# Binder edits against a Thermotogaceae DUF1844 protein

A lone tryptophan marked the binding site on the target, a DUF1844 domain-containing protein from Thermotogaceae. It sat on a largely nonpolar helical surface bordered by acidic side chains. All structures here were modelled, so every effect on binding is a prediction rather than a measurement.

Target sequence: MEEKKEKLSMKDLILLFFSTISARCWARLGLTEDEYGDFYQDLEEARLGIDMLDAIFNKIKGLVDEEVRREMEGVLSTLKLNYFHQYQKSKKKETKNA

Starting minibinder, 92 residues: NVIAALMILLKLLMRASKIAKEKLGPGSPLLRRNAEQILRTLDVIEAYVESNPDEAREFYEDEGVSPEEFRRRLRDAREEMEEILAESERAQ

This is the structural model for those sequences.
């Protein structure tokens, strides 16, 4: 077998973007710093990212090995849980101001 | 547990970093961007641990890891990413 540098596959690229988008979702939940060094909550942006990650995961989950699948599922599950908590806090604050 | 959630994210980011390093050149913007994200994630985890000692204790107990071992793992990851960025700068 030749020793060649394999090119980045579409699955590899999707994994890179899945992980990067996941990190941005955490930032848009307002729980981590973003790429600008700011804490900035934007739950609509977080929801958009999570919905896209969910769609990507459902399309790719049968194409990656089990360990990768579990890791992706874990990231997505914890994002959804924390989105729910932040959304509830935001909704409670909204109701109080109304 | 936010520490546990961020460690899960870190694990996936590190997996993606390994793939990118194996398949992309040292000057790759994708490899550099991934390394920068990992460093930000490490910073957040360290800050969270410092600010939330009860949650950190629960995390250590659940994972069966000592605080010293946990810090060593974060330091090793940080050093690995810093080397990726240093190599990226030399390739410019």

Each mutant was made from the baseline, the best design up to that point, and compared with it. Residues belong to the binder unless assigned to the target.

## 1. Leu12Gly

Computationally, the binder carrying Leu12Gly bound far less favorably than the baseline. From helix 1, Leu12 had nestled among target Leu15, Phe18, Ser19, Met72 and Val75, whereas the mutant could not be placed reliably. Glycine probably left this greasy pocket empty and loosened the helix.

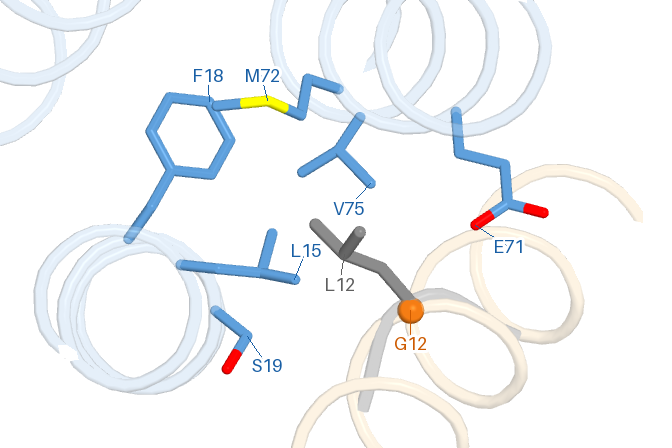
Leu12Gly overlaid on the baseline pose near target Leu15, Phe18, Met72 and Val75, with the old side chain gray, the new residue orange and target residues blue. The close-ups each come from a single predicted structure, whose polar contacts are dashed; the description keeps to bonds found in a majority of the models.

## 2. Lys11Asp

Benchmarked against the baseline, Lys11Asp ranked far lower for predicted binding. Lys11 in helix 1 had formed a salt bridge with target Glu71. Aspartate put a negative charge beside that glutamate, making repulsion a likely cause. Arg15 also stopped packing against target Glu71.

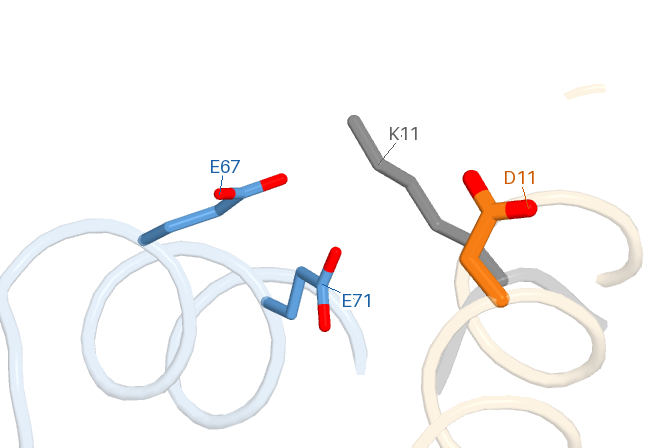
Lys11Asp beside target Glu67 and Glu71.

## 3. Leu9Phe and Gln37Glu

For Leu9Phe with Gln37Glu, predicted affinity went sharply down. Leu9 in helix 1 had lain against target Ser22, Ala23 and Trp26, and Gln37 in helix 2 against target Ala23. No dependable complex emerged, so the effects of added bulk and added charge could not be separated.

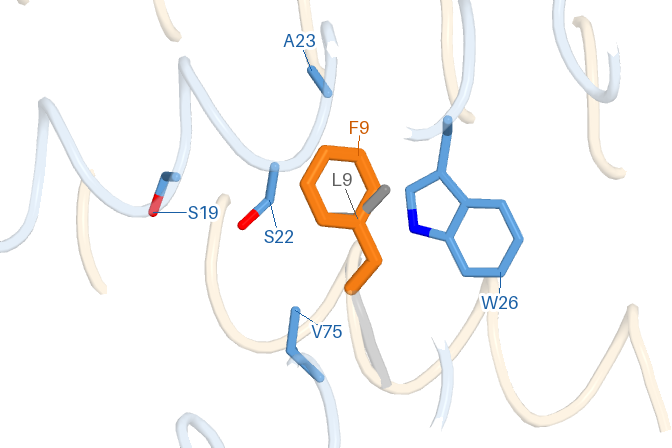
Leu9Phe with target Ser22, Ala23 and Trp26.

## 4. Asn34Tyr and Arg40Asn

With Asn34Tyr and Arg40Asn, modelled binding was much weaker than in the baseline. On helix 2, Asn34 had grazed target Leu16 and Ser19, while Arg40 had rested on target Glu35. The mutant's placement was uncertain. Crowding by tyrosine or the loss of a positive charge beside an acidic loop may have contributed.

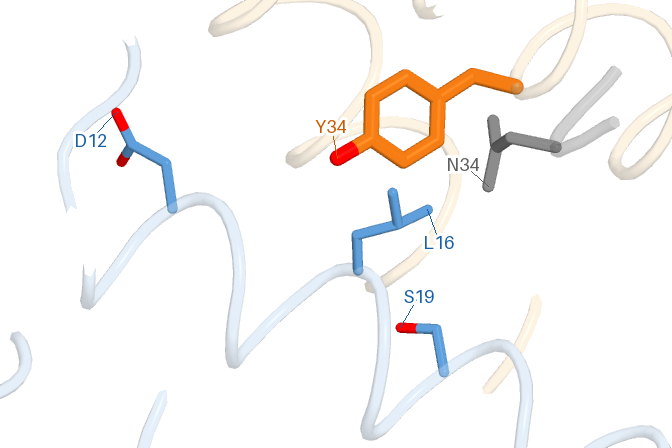
Asn34Tyr near target Asp12, Leu16 and Ser19.

## 5. Val2Leu and Gly25His

The binder carrying Val2Leu and Gly25His was computed to bind more favorably than the baseline, and both edits were carried forward. At the start of helix 1, Val2 had only brushed target Asn82. Leu2 packed against target Trp26, and Leu6 gained contact with target Thr32. Loop position 25 made no lasting contact either way. The longer leucine reaching the aromatic ring was a plausible explanation, although neither edit was tested alone.

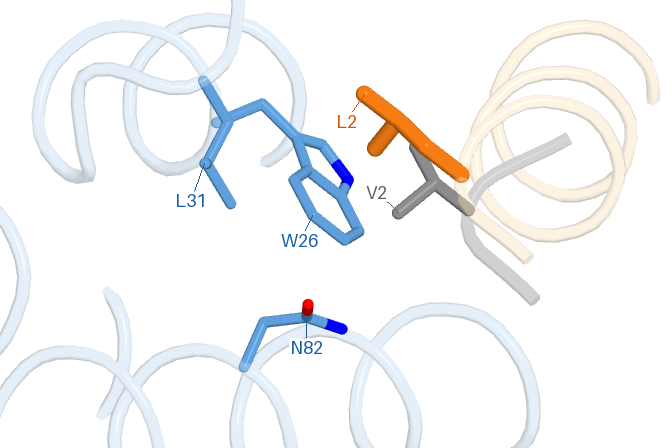
Val2Leu with target Trp26, Leu31 and Asn82.

## 6. Gln37Val and Glu61Ala

Gln37Val with Glu61Ala ranked about level with the baseline for predicted binding and was not kept. Gln37 had packed against target Ala23, whereas valine only skimmed target Thr20 and Ala23. Position 61 in helix 3 stayed off the interface. Ala16 gained contact with target Leu15 as Ala20 lost target Leu16, so small shifts may have balanced out.

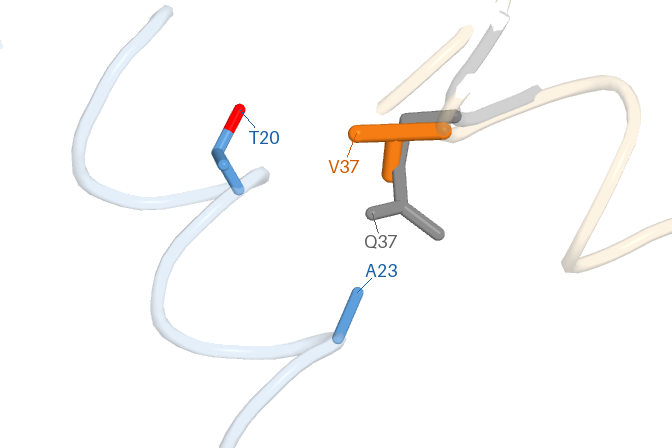
Gln37Val beside target Thr20 and Ala23.

## 7. Leu12Arg

Leu12Arg sent predicted affinity far below the baseline. Leucine's seat among target Leu15, Phe18, Met72 and Val75 gave way to an ill-defined complex. Arginine is long and costly to bury, so it probably suited this nonpolar pocket in neither shape nor charge.

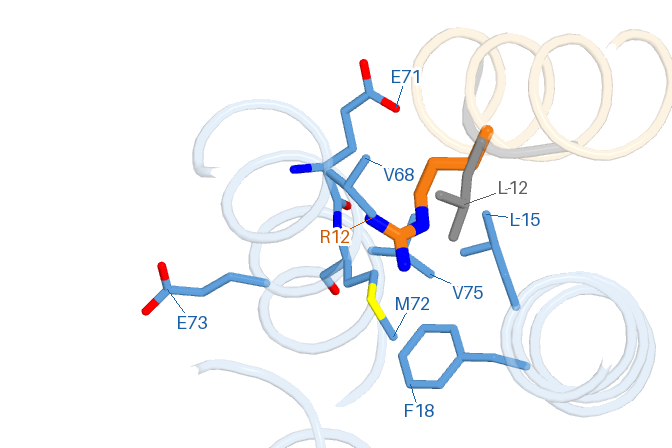
Leu12Arg overlaid on the baseline pose among target Leu15, Phe18, Met72 and Val75.

## 8. Ile8Val and Leu12Arg

In the mutant with Ile8Val and Leu12Arg, the modelled hold on the target was far weaker than the baseline's. Ile8 had covered target Gly74 and Val75, beside the pocket filled by Leu12. Again no reliable arrangement appeared. Leu12Arg alone had caused a large loss, leaving the effect of the shorter valine unknown.

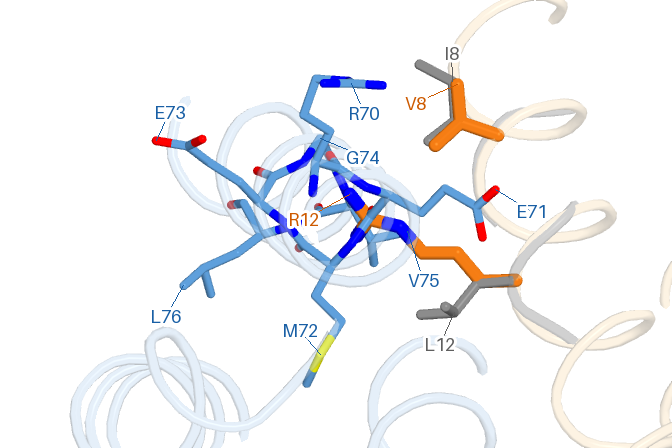
Ile8Val and Leu12Arg overlaid on the baseline pose near target Glu71, Met72, Gly74 and Val75.

## 9. Arg15His and Ala16Met

Computationally, the binder carrying Arg15His and Ala16Met bound much less well than the baseline. Arg15 in helix 1 had formed salt bridges with target Glu67 and Glu71. Histidine still touched both, but offered only a hydrogen bond to the latter. Met16 kept alanine's contact with target Leu16 and added target Leu15, which Leu12 no longer touched. The Lys11 salt bridge also disappeared. Lost charge pairing, crowding by methionine or both could have been responsible.

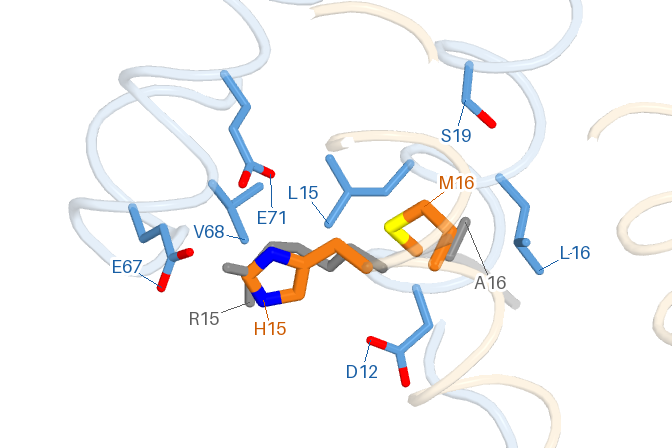
Arg15His and Ala16Met with target Leu15, Leu16, Glu67 and Glu71.

## 10. Ile8Phe and Leu24Pro

Set against the baseline, Ile8Phe with Leu24Pro ranked far lower for predicted binding. Ile8 had fitted over target Gly74 and Val75, while loop residue Leu24 had touched target Leu8 and made a backbone hydrogen bond to target Lys5. The mutant found no convincing fit. The ring may have been too bulky, or proline may have distorted the loop.

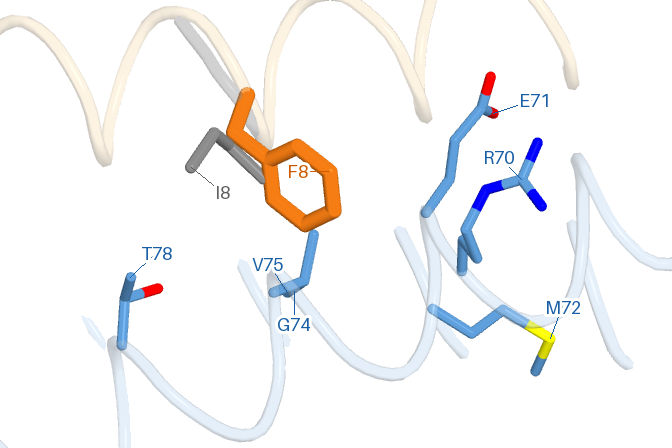
Ile8Phe overlaid on the baseline pose near target Gly74, Val75 and Thr78.

## 11. Lys11Ile and Lys23Ile

For Lys11Ile with Lys23Ile, expected affinity dropped steeply. These helix 1 lysines had formed salt bridges with target Glu71 and Asp12, respectively, and the mutant's position on the target was unresolved. Isoleucine cannot pair with an acid, which suggested a cause without showing which edit mattered more.

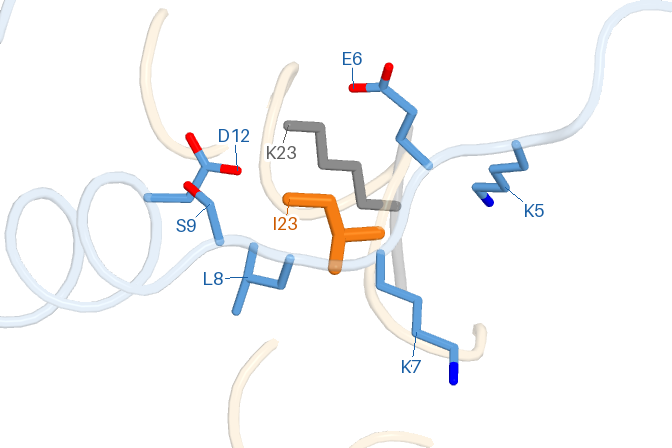
Lys23Ile overlaid on the baseline pose near target Glu6, Leu8 and Asp12.

## 12. Lys21Tyr and Lys23Trp

With Lys21Tyr and Lys23Trp, the predicted association was far weaker than in the baseline. Near the end of helix 1, Lys21 had scarcely reached target Lys5, whereas Lys23 had lain along target Glu6 and Leu8 and paired with target Asp12. No trustworthy complex resulted. Trading that charge pair for a bulky ring was one possible cause.

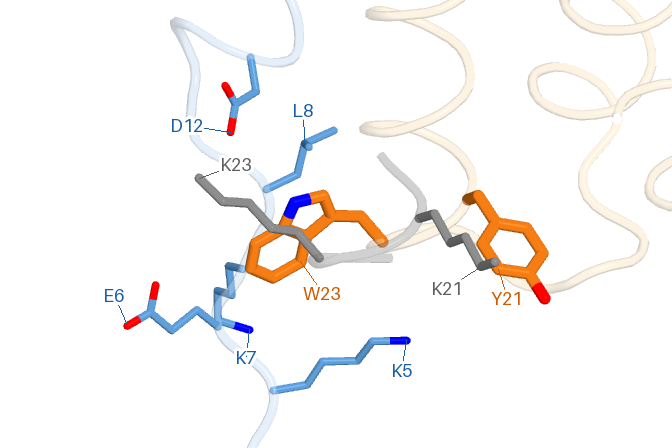
Lys21Tyr and Lys23Trp with target Lys5, Glu6, Leu8 and Asp12.

## 13. Phe59Val

The binder carrying Phe59Val was computed to bind better than the baseline, and the edit was kept. Neither side chain at this helix 3 position made steady contact with the target. Elsewhere, Tyr48 gained a hydrogen bond to the backbone of target Leu31, and Lys11 lost its salt bridge. Repacking within the binder was possible, but the contacts gave no direct explanation.

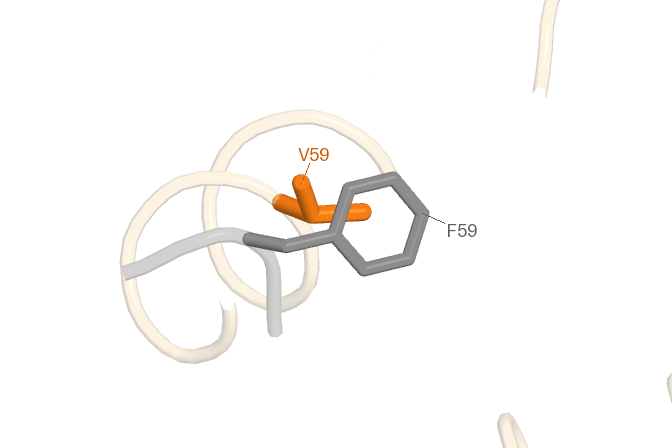
Phe59Val, with no target residue near enough to be drawn.

## 14. Ile19Met and Lys23Gln

Compared with the baseline, Ile19Met with Lys23Gln ranked far lower for predicted binding. In helix 1, Met19 retained isoleucine's contact with target Asp12 and added target Leu15. Gln23 replaced the salt bridge to target Asp12 with hydrogen bonds to that residue and the backbone of target Ser9, while Leu24 lost its bond to target Lys5. Neutral hydrogen bonds may have been a poor substitute for charge, though methionine could have shared the blame.

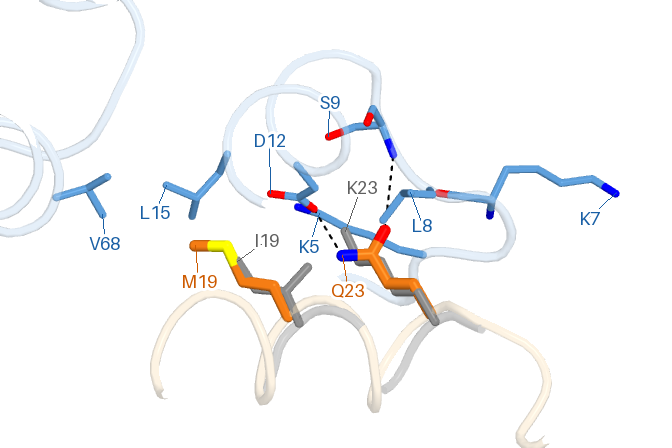
Ile19Met and Lys23Gln with target Leu8, Ser9, Asp12 and Leu15.

## 15. Arg33Ile and Val44Ala

For Arg33Ile with Val44Ala, predicted affinity went up, and both helix 2 edits joined the baseline. Arg33 had made no steady contact, whereas isoleucine lightly touched target Thr20. Ala44, like valine, rested on target Thr32. Leu13 gained contact with target Ala23, and Gln37 packed against target Thr20 and hydrogen-bonded to its backbone. Together, the edits may have let helix 2 settle closer.

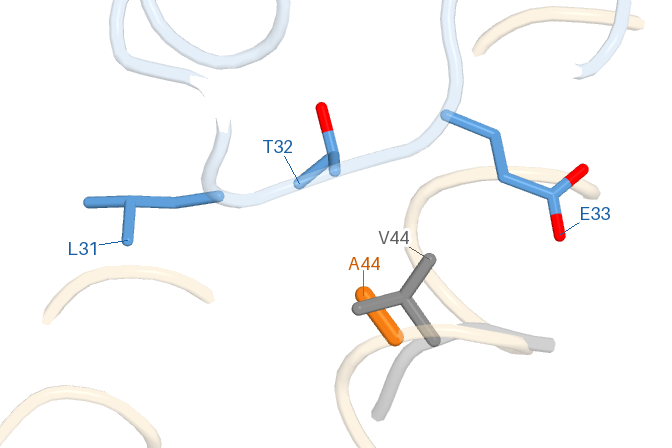
Val44Ala beside target Leu31, Thr32 and Glu33.

## 16. Leu9Phe and Ser51Ala

With Leu9Phe and Ser51Ala, modelled binding was about as strong as in the baseline, which stayed unchanged. Phe9 kept leucine's contacts and added target Ser19 and Val75, but Leu12 and Leu13 both lost target Ser19, and Leu13 also lost target Ala23. Position 51 in helix 2 remained off the interface. The ring appeared to redistribute packing without improving it. This cast suspicion on Gln37Glu in mutant 3, although the baselines differed.

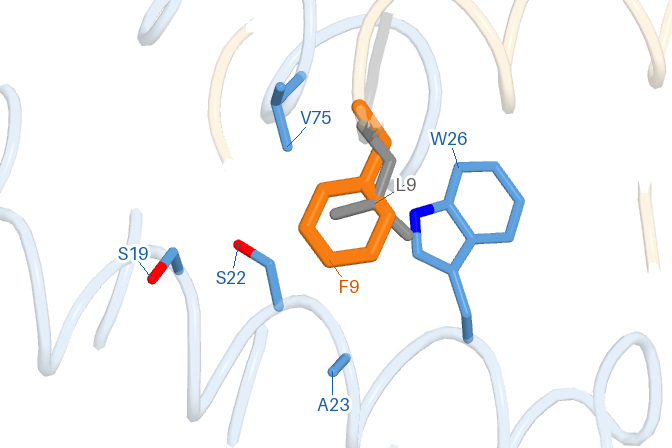
Leu9Phe among target Ser19, Ser22, Ala23, Trp26 and Val75.

## Overall best design

Mutant 15 was the best design, with predicted binding far better than the start and a confidently modelled interface. It carried Val2Leu, Gly25His, Arg33Ile, Val44Ala and Phe59Val.

Final sequence: NLIAALMILLKLLMRASKIAKEKLHPGSPLLRINAEQILRTLDAIEAYVESNPDEAREVYEDEGVSPEEFRRRLRDAREEMEEILAESERAQ

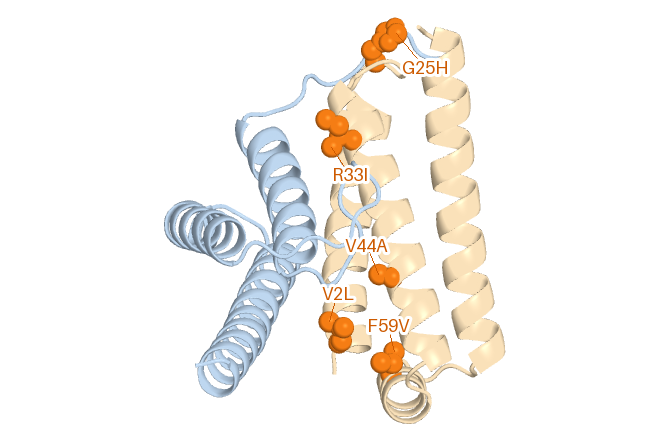
The final complex, with the target pale blue, the binder pale orange and side chains that differ from the start as orange spheres.

## What the predictions favored

The predictions favored a nonpolar face on helix 1. Leu12 filled the pocket around target Phe18 and Met72, Ile8 covered target Gly74 and Val75, and Leu2, Ala5, Leu6 and Leu9 surrounded target Trp26. Position 9 also accepted phenylalanine in one setting. Positive side chains were favored alongside this face, with Arg15 pairing with target Glu67 and Glu71, and Lys23 with target Asp12, although both were edited only in combination with other positions.

Helix 2 added hydrogen bonds from Gln37 and Tyr48 to the target backbone, Arg40 beside the acidic loop and a small Ala44 on target Thr32. Position 37 had tolerated valine in an earlier baseline, and away from the interface valine was preferred to phenylalanine at 59.

The clearest things to avoid were glycine or arginine at position 12 and an acid at position 11. Paired edits also argued, less firmly, against removing the positive charges at 15, 23 and 40, placing aromatic rings at 8 or 34, and introducing proline at 24 or glutamate at 37.